User: The target is the Pseudomonas type III secretion system chaperone YscW.

Target sequence: MRKTLLFSVFLALGGCVSVPSPPAPLIDVRGQVRTPSPISQPAYVSVRLYSVTQQQLRLVAQARYRVTALPLHFAFRLMPTQVVGDSLLVRSELAWSDDGAVQSRSWQSVVPGESMNMQLGQLPCYPKCTISAATK

Starting nanobody, numbered sequentially rather than by an antibody scheme: EVQLVESGGGLVQPGGSLRLSCAASGFTFSSYDMSWVRQAPGKGLEWIGRIDPGGSAAYNPSLQSLVTISRDNSKNTLYLQMNSLRAEDTATYYCARAAKHDPDLPDYWGQGTTVTVSS

Here is the predicted structure of the unmutated complex.
Amino acid sequence: MRKTLLFSVFLALGGCVSVPSPPAPLIDVRGQVRTPSPISQPAYVSVRLYSVTQQQLRLVAQARYRVTALPLHFAFRLMPTQVVGDSLLVRSELAWSDDGAVQSRSWQSVVPGESMNMQLGQLPCYPKCTISAATK
Amino acid sequence: EVQLVESGGGLVQPGGSLRLSCAASGFTFSSYDMSWVRQAPGKGLEWIGRIDPGGSAAYNPSLQSLVTISRDNSKNTLYLQMNSLRAEDTATYYCARAAKHDPDLPDYWGQGTTVTVSS
Repeated sequence: MRKTLLFSVFLALGGCVSVPSPPAPLIDVRGQVRTPSPISQPAYVSVRLYSVTQQQLRLVAQARYRVTALPLHFAFRLMPTQVVGDSLLVRSELAWSDDGAVQSRSWQSVVPGESMNMQLGQLPCYPKCTISAATK
Repeated sequence: EVQLVESGGGLVQPGGSLRLSCAASGFTFSSYDMSWVRQAPGKGLEWIGRIDPGGSAAYNPSLQSLVTISRDNSKNTLYLQMNSLRAEDTATYYCARAAKHDPDLPDYWGQGTTVTVSS
């Protein structure tokens, strides 16, 4: 029967090669968010990807994570049309509640092909930052 | 319209010093944290430091012995003093306005001024 070729074809495709994506389709931005010391409570970490376009930041993508420990791994996969500008940078922020006051943060530019290692810097009010007190 | 215009870049020999200026317009300069950022050829953006409205600065620890940030609010001007320059300090240097409530994230940038450190 012809037949067993279907099984061979599936195994060959599974083992040989997936059809390559178009020559330059996706931009991969990935890395870790780290903290100087272990967190002692659950946290919300936001990771925002910006492009610098016409001398201004533009939000391209964002992810929010609820974590009990760091480091946190993040990844964005973007079409080239989503990324219009001279440079990309990532902003990471940590808070103790959803939409709560930022306790620590960092930003870092994206170097194509390199995984990011984002070390959060604690704000002076850490770990007790509040939205009102932080502005005074 | 927000404008940030850097000047003072150029060729400098290793061990030399250079002072960059940034003229700001289109916003209340004295109310914003300001930042310097650089990009070496083929590298990512590197944060140099920021300065608050009152003149208190914070620096990238790897650069703080080499740079001093100051501002003159009466002239809407931000400054970067660089000393003991090395070839690795060759980069385009950008003046940036800090985002509201995020004083180390730049939200508006100048076009940059190029510094080349070479013999």

Advisor: None of these binders has been made or tested, so every structure and binding effect is a prediction.

User: Compared with the starting sequence, does the D102G candidate bind better?

Advisor: No, predicted binding declines. D102, in the binder's CDR3 loop, forms salt bridges with target R91 and R105, although it also lies near the negative charge of target E93. With glycine, the candidate has no reliable bound pose. The attraction to the arginines probably outweighs the repulsion, and the start remains the parent sequence.

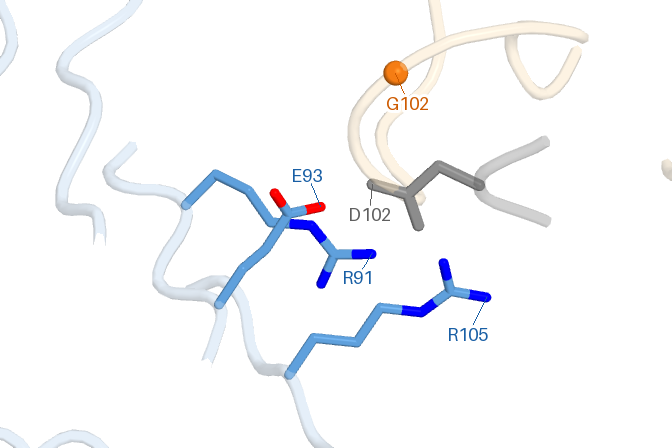
D102G is laid onto the parent's pose, with the old side chain in gray, the new residue in orange and target R91, E93 and R105 in blue. Only one of the repeated predictions is pictured each time, with dashes for its possible hydrogen bonds; a bond that most other predictions lack is treated as absent in the text.

User: What happens to binding with D107H?

Advisor: It is predicted to go up sharply. Binder D107, also in CDR3, only grazes target Q55, Q56 and L57. Histidine rests against L57, and the two residues share a backbone-to-backbone hydrogen bond. A largely neutral ring plausibly suits a leucine neighbour better than a carboxylate does, letting the backbones approach. D107H joins the parent sequence.

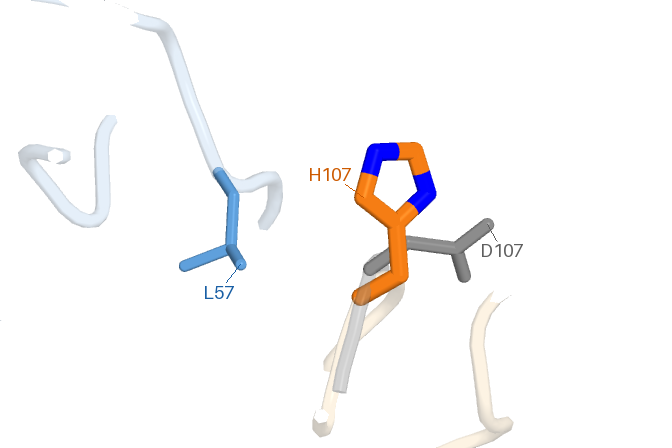
D107H is shown beside target L57.

User: Which direction does affinity move with Y108F?

Advisor: Predicted affinity stays about where it is. Y108 in the binder's CDR3 lies against target Q56. Phenylalanine keeps that contact and also reaches target Q55, which suggests that the tyrosine hydroxyl contributes little. The parent sequence keeps Y108.

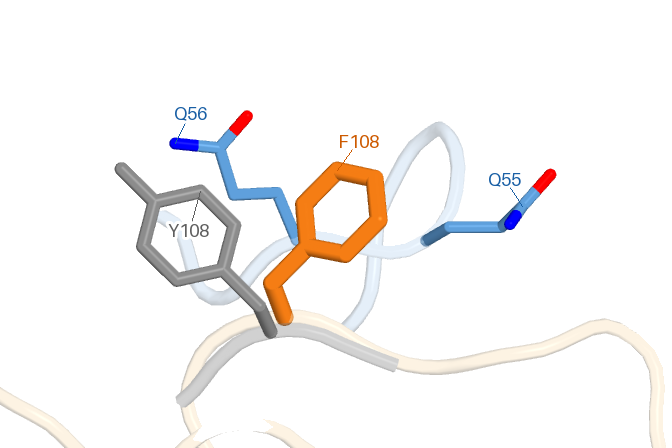
Y108F is shown with target Q55 and Q56.

User: Characterise the binding outcome of H101W.

Advisor: Modelled binding is essentially unchanged. In the parent's CDR3, H101 only brushes target R105, A134 and T135, and tryptophan makes similarly faint contact with R105 and T135. The larger ring apparently finds little extra surface to cover, so H101 stays.

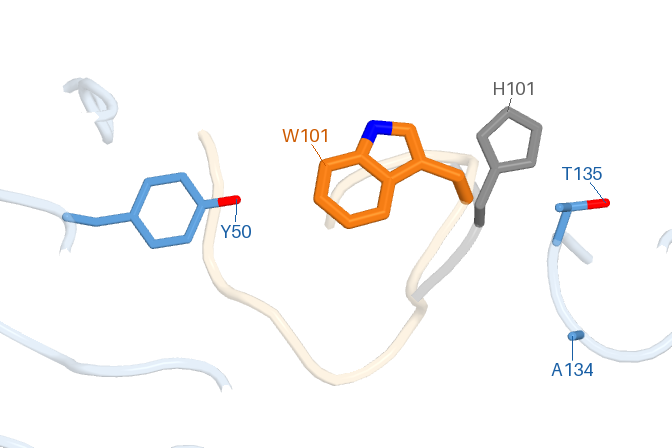
H101W is shown with target Y50, A134 and T135.

User: What's P106G likely to do to binding?

Advisor: It is expected to diminish it greatly. P106 in the binder's CDR3 sits against target W107, and the glycine candidate cannot be placed on the target with confidence. Proline offers a nonpolar ring to the indole and restricts the backbone, so glycine may cost both packing and loop shape. P106 is kept.

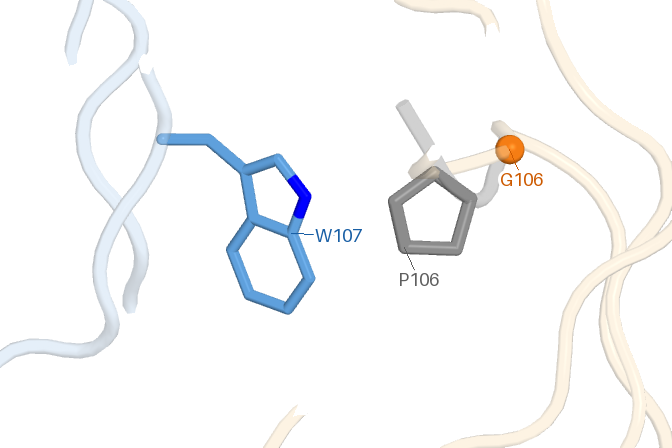
P106G is overlaid on the parent's pose beside target W107.

User: With H107 in the parent sequence, does D102G improve binding?

Advisor: No, computed binding falls steeply. Binder D102 still pairs with target R91 and R105 in this parent, and no dependable pose emerges without it. The gain at binder position 107 does not appear to make those salt bridges dispensable, so D102 stays.

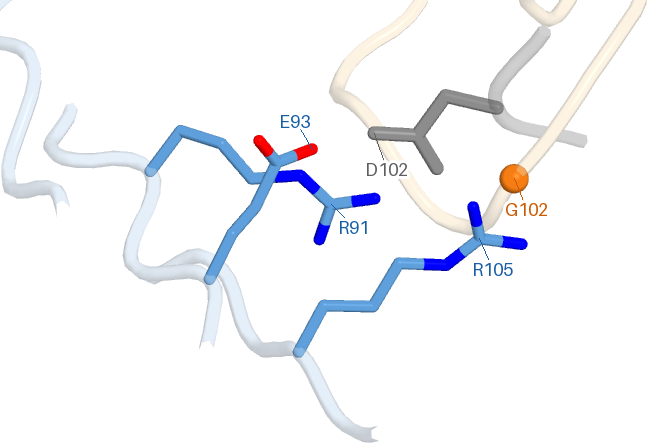
D102G is overlaid on the parent's pose with target R91, E93 and R105.

User: What happens to binding in the L105D candidate?

Advisor: It is predicted to go down a long way. L105 in the binder's CDR3 nestles among target L57, R91 and W107, whereas aspartate yields no trustworthy pose. An acid might seem a good partner for R91, but the leucine and tryptophan probably make this patch too nonpolar for a short, charged side chain. L105 is retained.

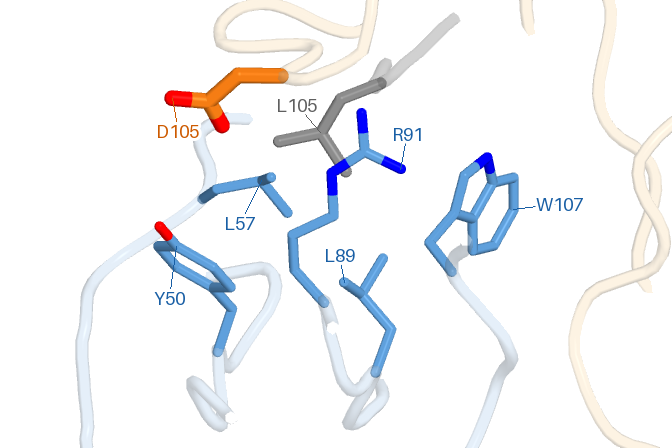
L105D is laid onto the parent's pose among target Y50, L57, L89, R91 and W107.

User: Which way does affinity move with P106A?

Advisor: Sharply downward, in the prediction. Binder P106 leans on target W107, and with alanine the binding arrangement becomes uncertain. Alanine is less flexible than glycine and has a methyl group, yet that seems insufficient to stand in for the proline ring. The parent sequence is unchanged.

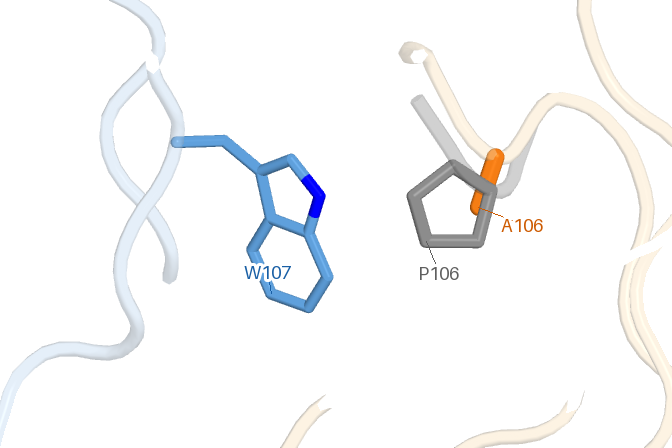
P106A is laid onto the parent's pose next to target W107.

User: Characterise the binding outcome of H107F.

Advisor: Predicted binding improves. Like histidine, binder F107 touches target L57 and shares a backbone hydrogen bond with it, but it also lies against target Q56. Elsewhere in CDR3, binder P103 gains contact with target K136. The larger, more hydrophobic ring may cover this target strand better and subtly adjust how the loop sits. F107 is carried into the parent sequence.

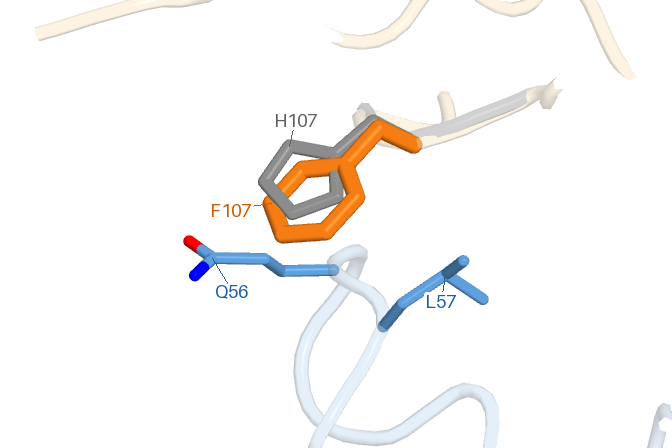
H107F is shown with target Q56 and L57.

User: What's D102G likely to do now that the parent sequence has F107?

Advisor: It is expected to weaken binding severely. The salt bridges from binder D102 to target R91 and R105 persist in this parent, and glycine again leaves no reliable pose. The aspartate thus seems important whether binder position 107 holds aspartate, histidine or phenylalanine, and it stays.

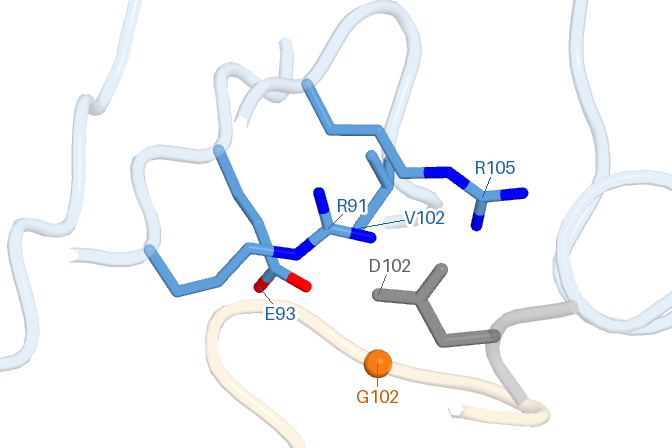
D102G is overlaid on the parent's pose with the target's R91, E93, V102 and R105.

User: Does the F107L candidate bind better than the parent sequence?

Advisor: No, modelled binding declines. Leucine preserves the backbone hydrogen bond to target L57 but loses the packing that phenylalanine has with target Q56 and L57. The contact between binder P103 and target K136 also disappears. Hydrophobicity alone appears insufficient here, and a flat ring may fit the surface better than a branched chain. F107 remains.

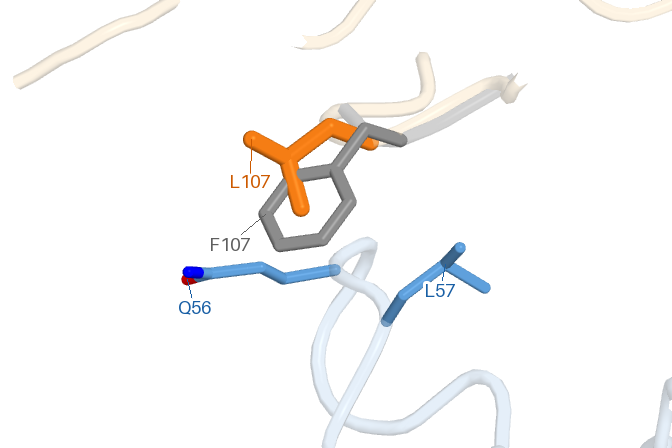
F107L is shown beside target Q56 and L57.

User: What happens to binding with L105I?

Advisor: It drops greatly in the prediction. Binder L105 fits against target L57, R91 and W107, but its isomer gives no convincing pose. Isoleucine branches closer to the backbone, which could disturb the fit or the loop's shape, though the contacts do not explain so large a loss. The parent sequence keeps leucine.

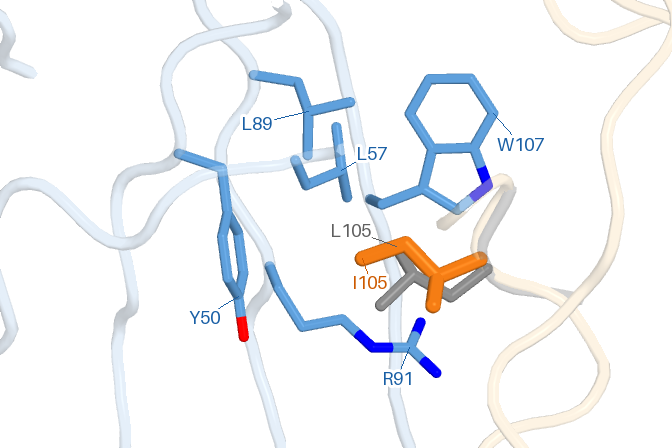
L105I is shown among target Y50, L57, L89, R91 and W107.

User: Which direction does affinity move with P106A in the F107 parent sequence?

Advisor: Computed affinity moves far downward. Binder P106 still meets target W107, and the alanine candidate again lacks a well-defined pose. Better packing from the neighbouring F107 does not seem to compensate for losing the proline, so P106 stays.

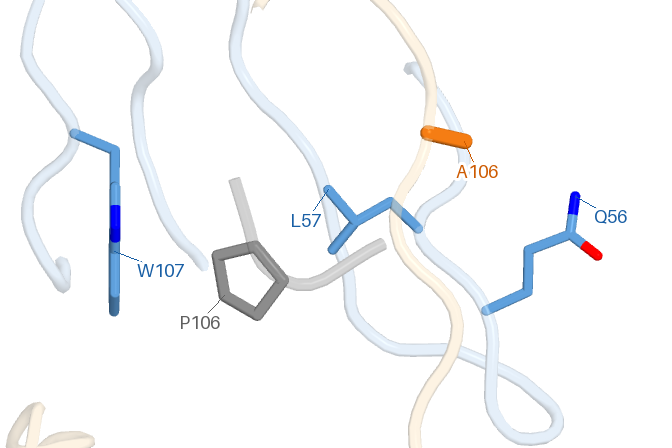
P106A is overlaid on the parent's pose with target Q56, L57 and W107.

User: Characterise the outcome of L105D in this parent sequence.

Advisor: Predicted binding is severely impaired. Leucine contacts target L57, R91 and W107, while the aspartate candidate cannot be positioned reliably. As before, the likely cost is lost nonpolar packing together with the burial of a charge. L105 is kept.

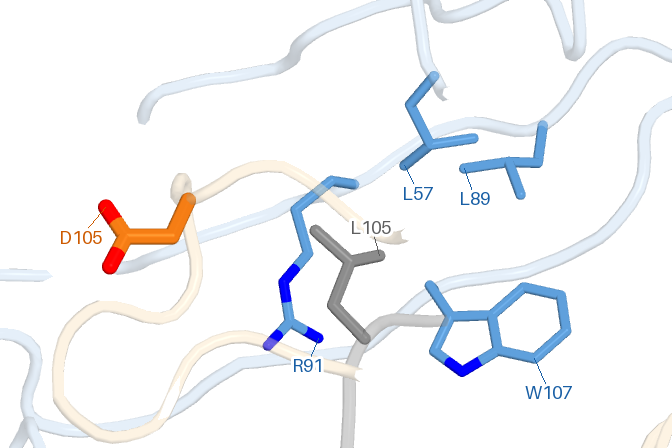
L105D is laid onto the parent's pose with target L57, L89, R91 and W107.

User: What's L105F likely to do to binding?

Advisor: It is expected to diminish it. Phenylalanine keeps leucine's contacts with target L57, R91 and W107 and adds target Y50 and L89, while binder W109 gains contact with L57. However, binder D104 loses its salt bridges to target R91 and R105. The bulkier ring may shift the neighbouring aspartate, at a cost that the extra packing does not repay. The replacement is not carried forward.

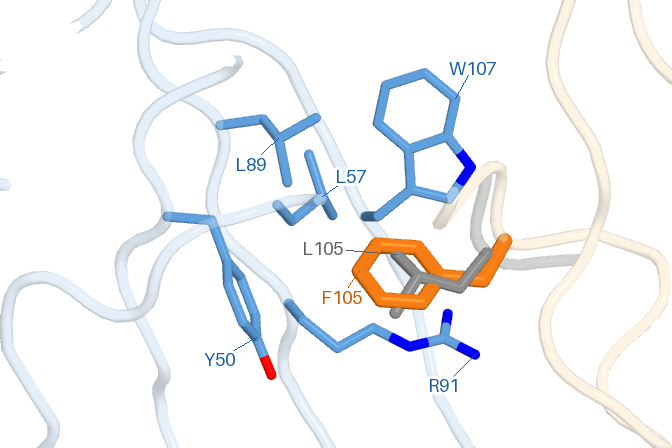
L105F is shown among target Y50, L57, L89, R91 and W107.

User: Compared with the parent sequence, does L105R improve binding?

Advisor: No, predicted binding is far weaker. Where leucine sits against target L57, R91 and W107, arginine gives no credible pose. Its long, positive side chain is probably a poor match for both the nonpolar surface and the charge of R91. L105 stays.

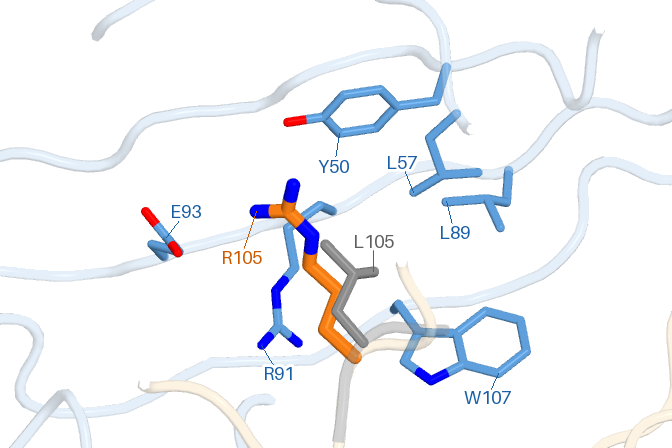
L105R is overlaid on the parent's pose with target Y50, L57, L89, R91, E93 and W107.

User: Which candidate ranks best overall?

Advisor: The best carries the single replacement D107F relative to the start. It is predicted to bind far better than the starting sequence, and its interface is modelled with moderate confidence.

Its sequence is: EVQLVESGGGLVQPGGSLRLSCAASGFTFSSYDMSWVRQAPGKGLEWIGRIDPGGSAAYNPSLQSLVTISRDNSKNTLYLQMNSLRAEDTATYYCARAAKHDPDLPFYWGQGTTVTVSS

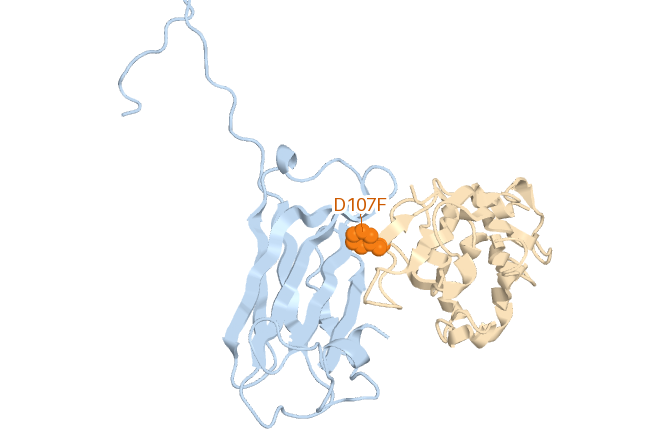
The whole complex is shown with the target in pale blue, the binder in pale orange and the D107F side chain as orange spheres.

User: What does this target want from a binder?

Advisor: The predictions favor a CDR3 that combines acidic side chains with closely fitted nonpolar ones. Binder D102 and D104 both pair with target R91 and R105, though the case for D104 is indirect because no candidate replaces it. Leucine is preferred at binder position 105, against target L57, R91 and W107, and proline at 106, against the same tryptophan. At binder position 107 they favor a ring, with phenylalanine the best of those tried, lying along target Q56 and L57.

Binder positions 101 and 108 accept the alternative aromatics tried with little predicted effect. The binder's framework also takes part, with L45 against target S87 and S109, W47 against target W107, and W109 against target V52 and Q55, but no candidate probes those positions.

The predictions argue against removing the acid at binder position 102, trading P106 for glycine or alanine, or using aspartate or leucine in place of F107. At binder position 105 they disfavor either charge, branching near the backbone and a bulky ring, even one that touches more of the target.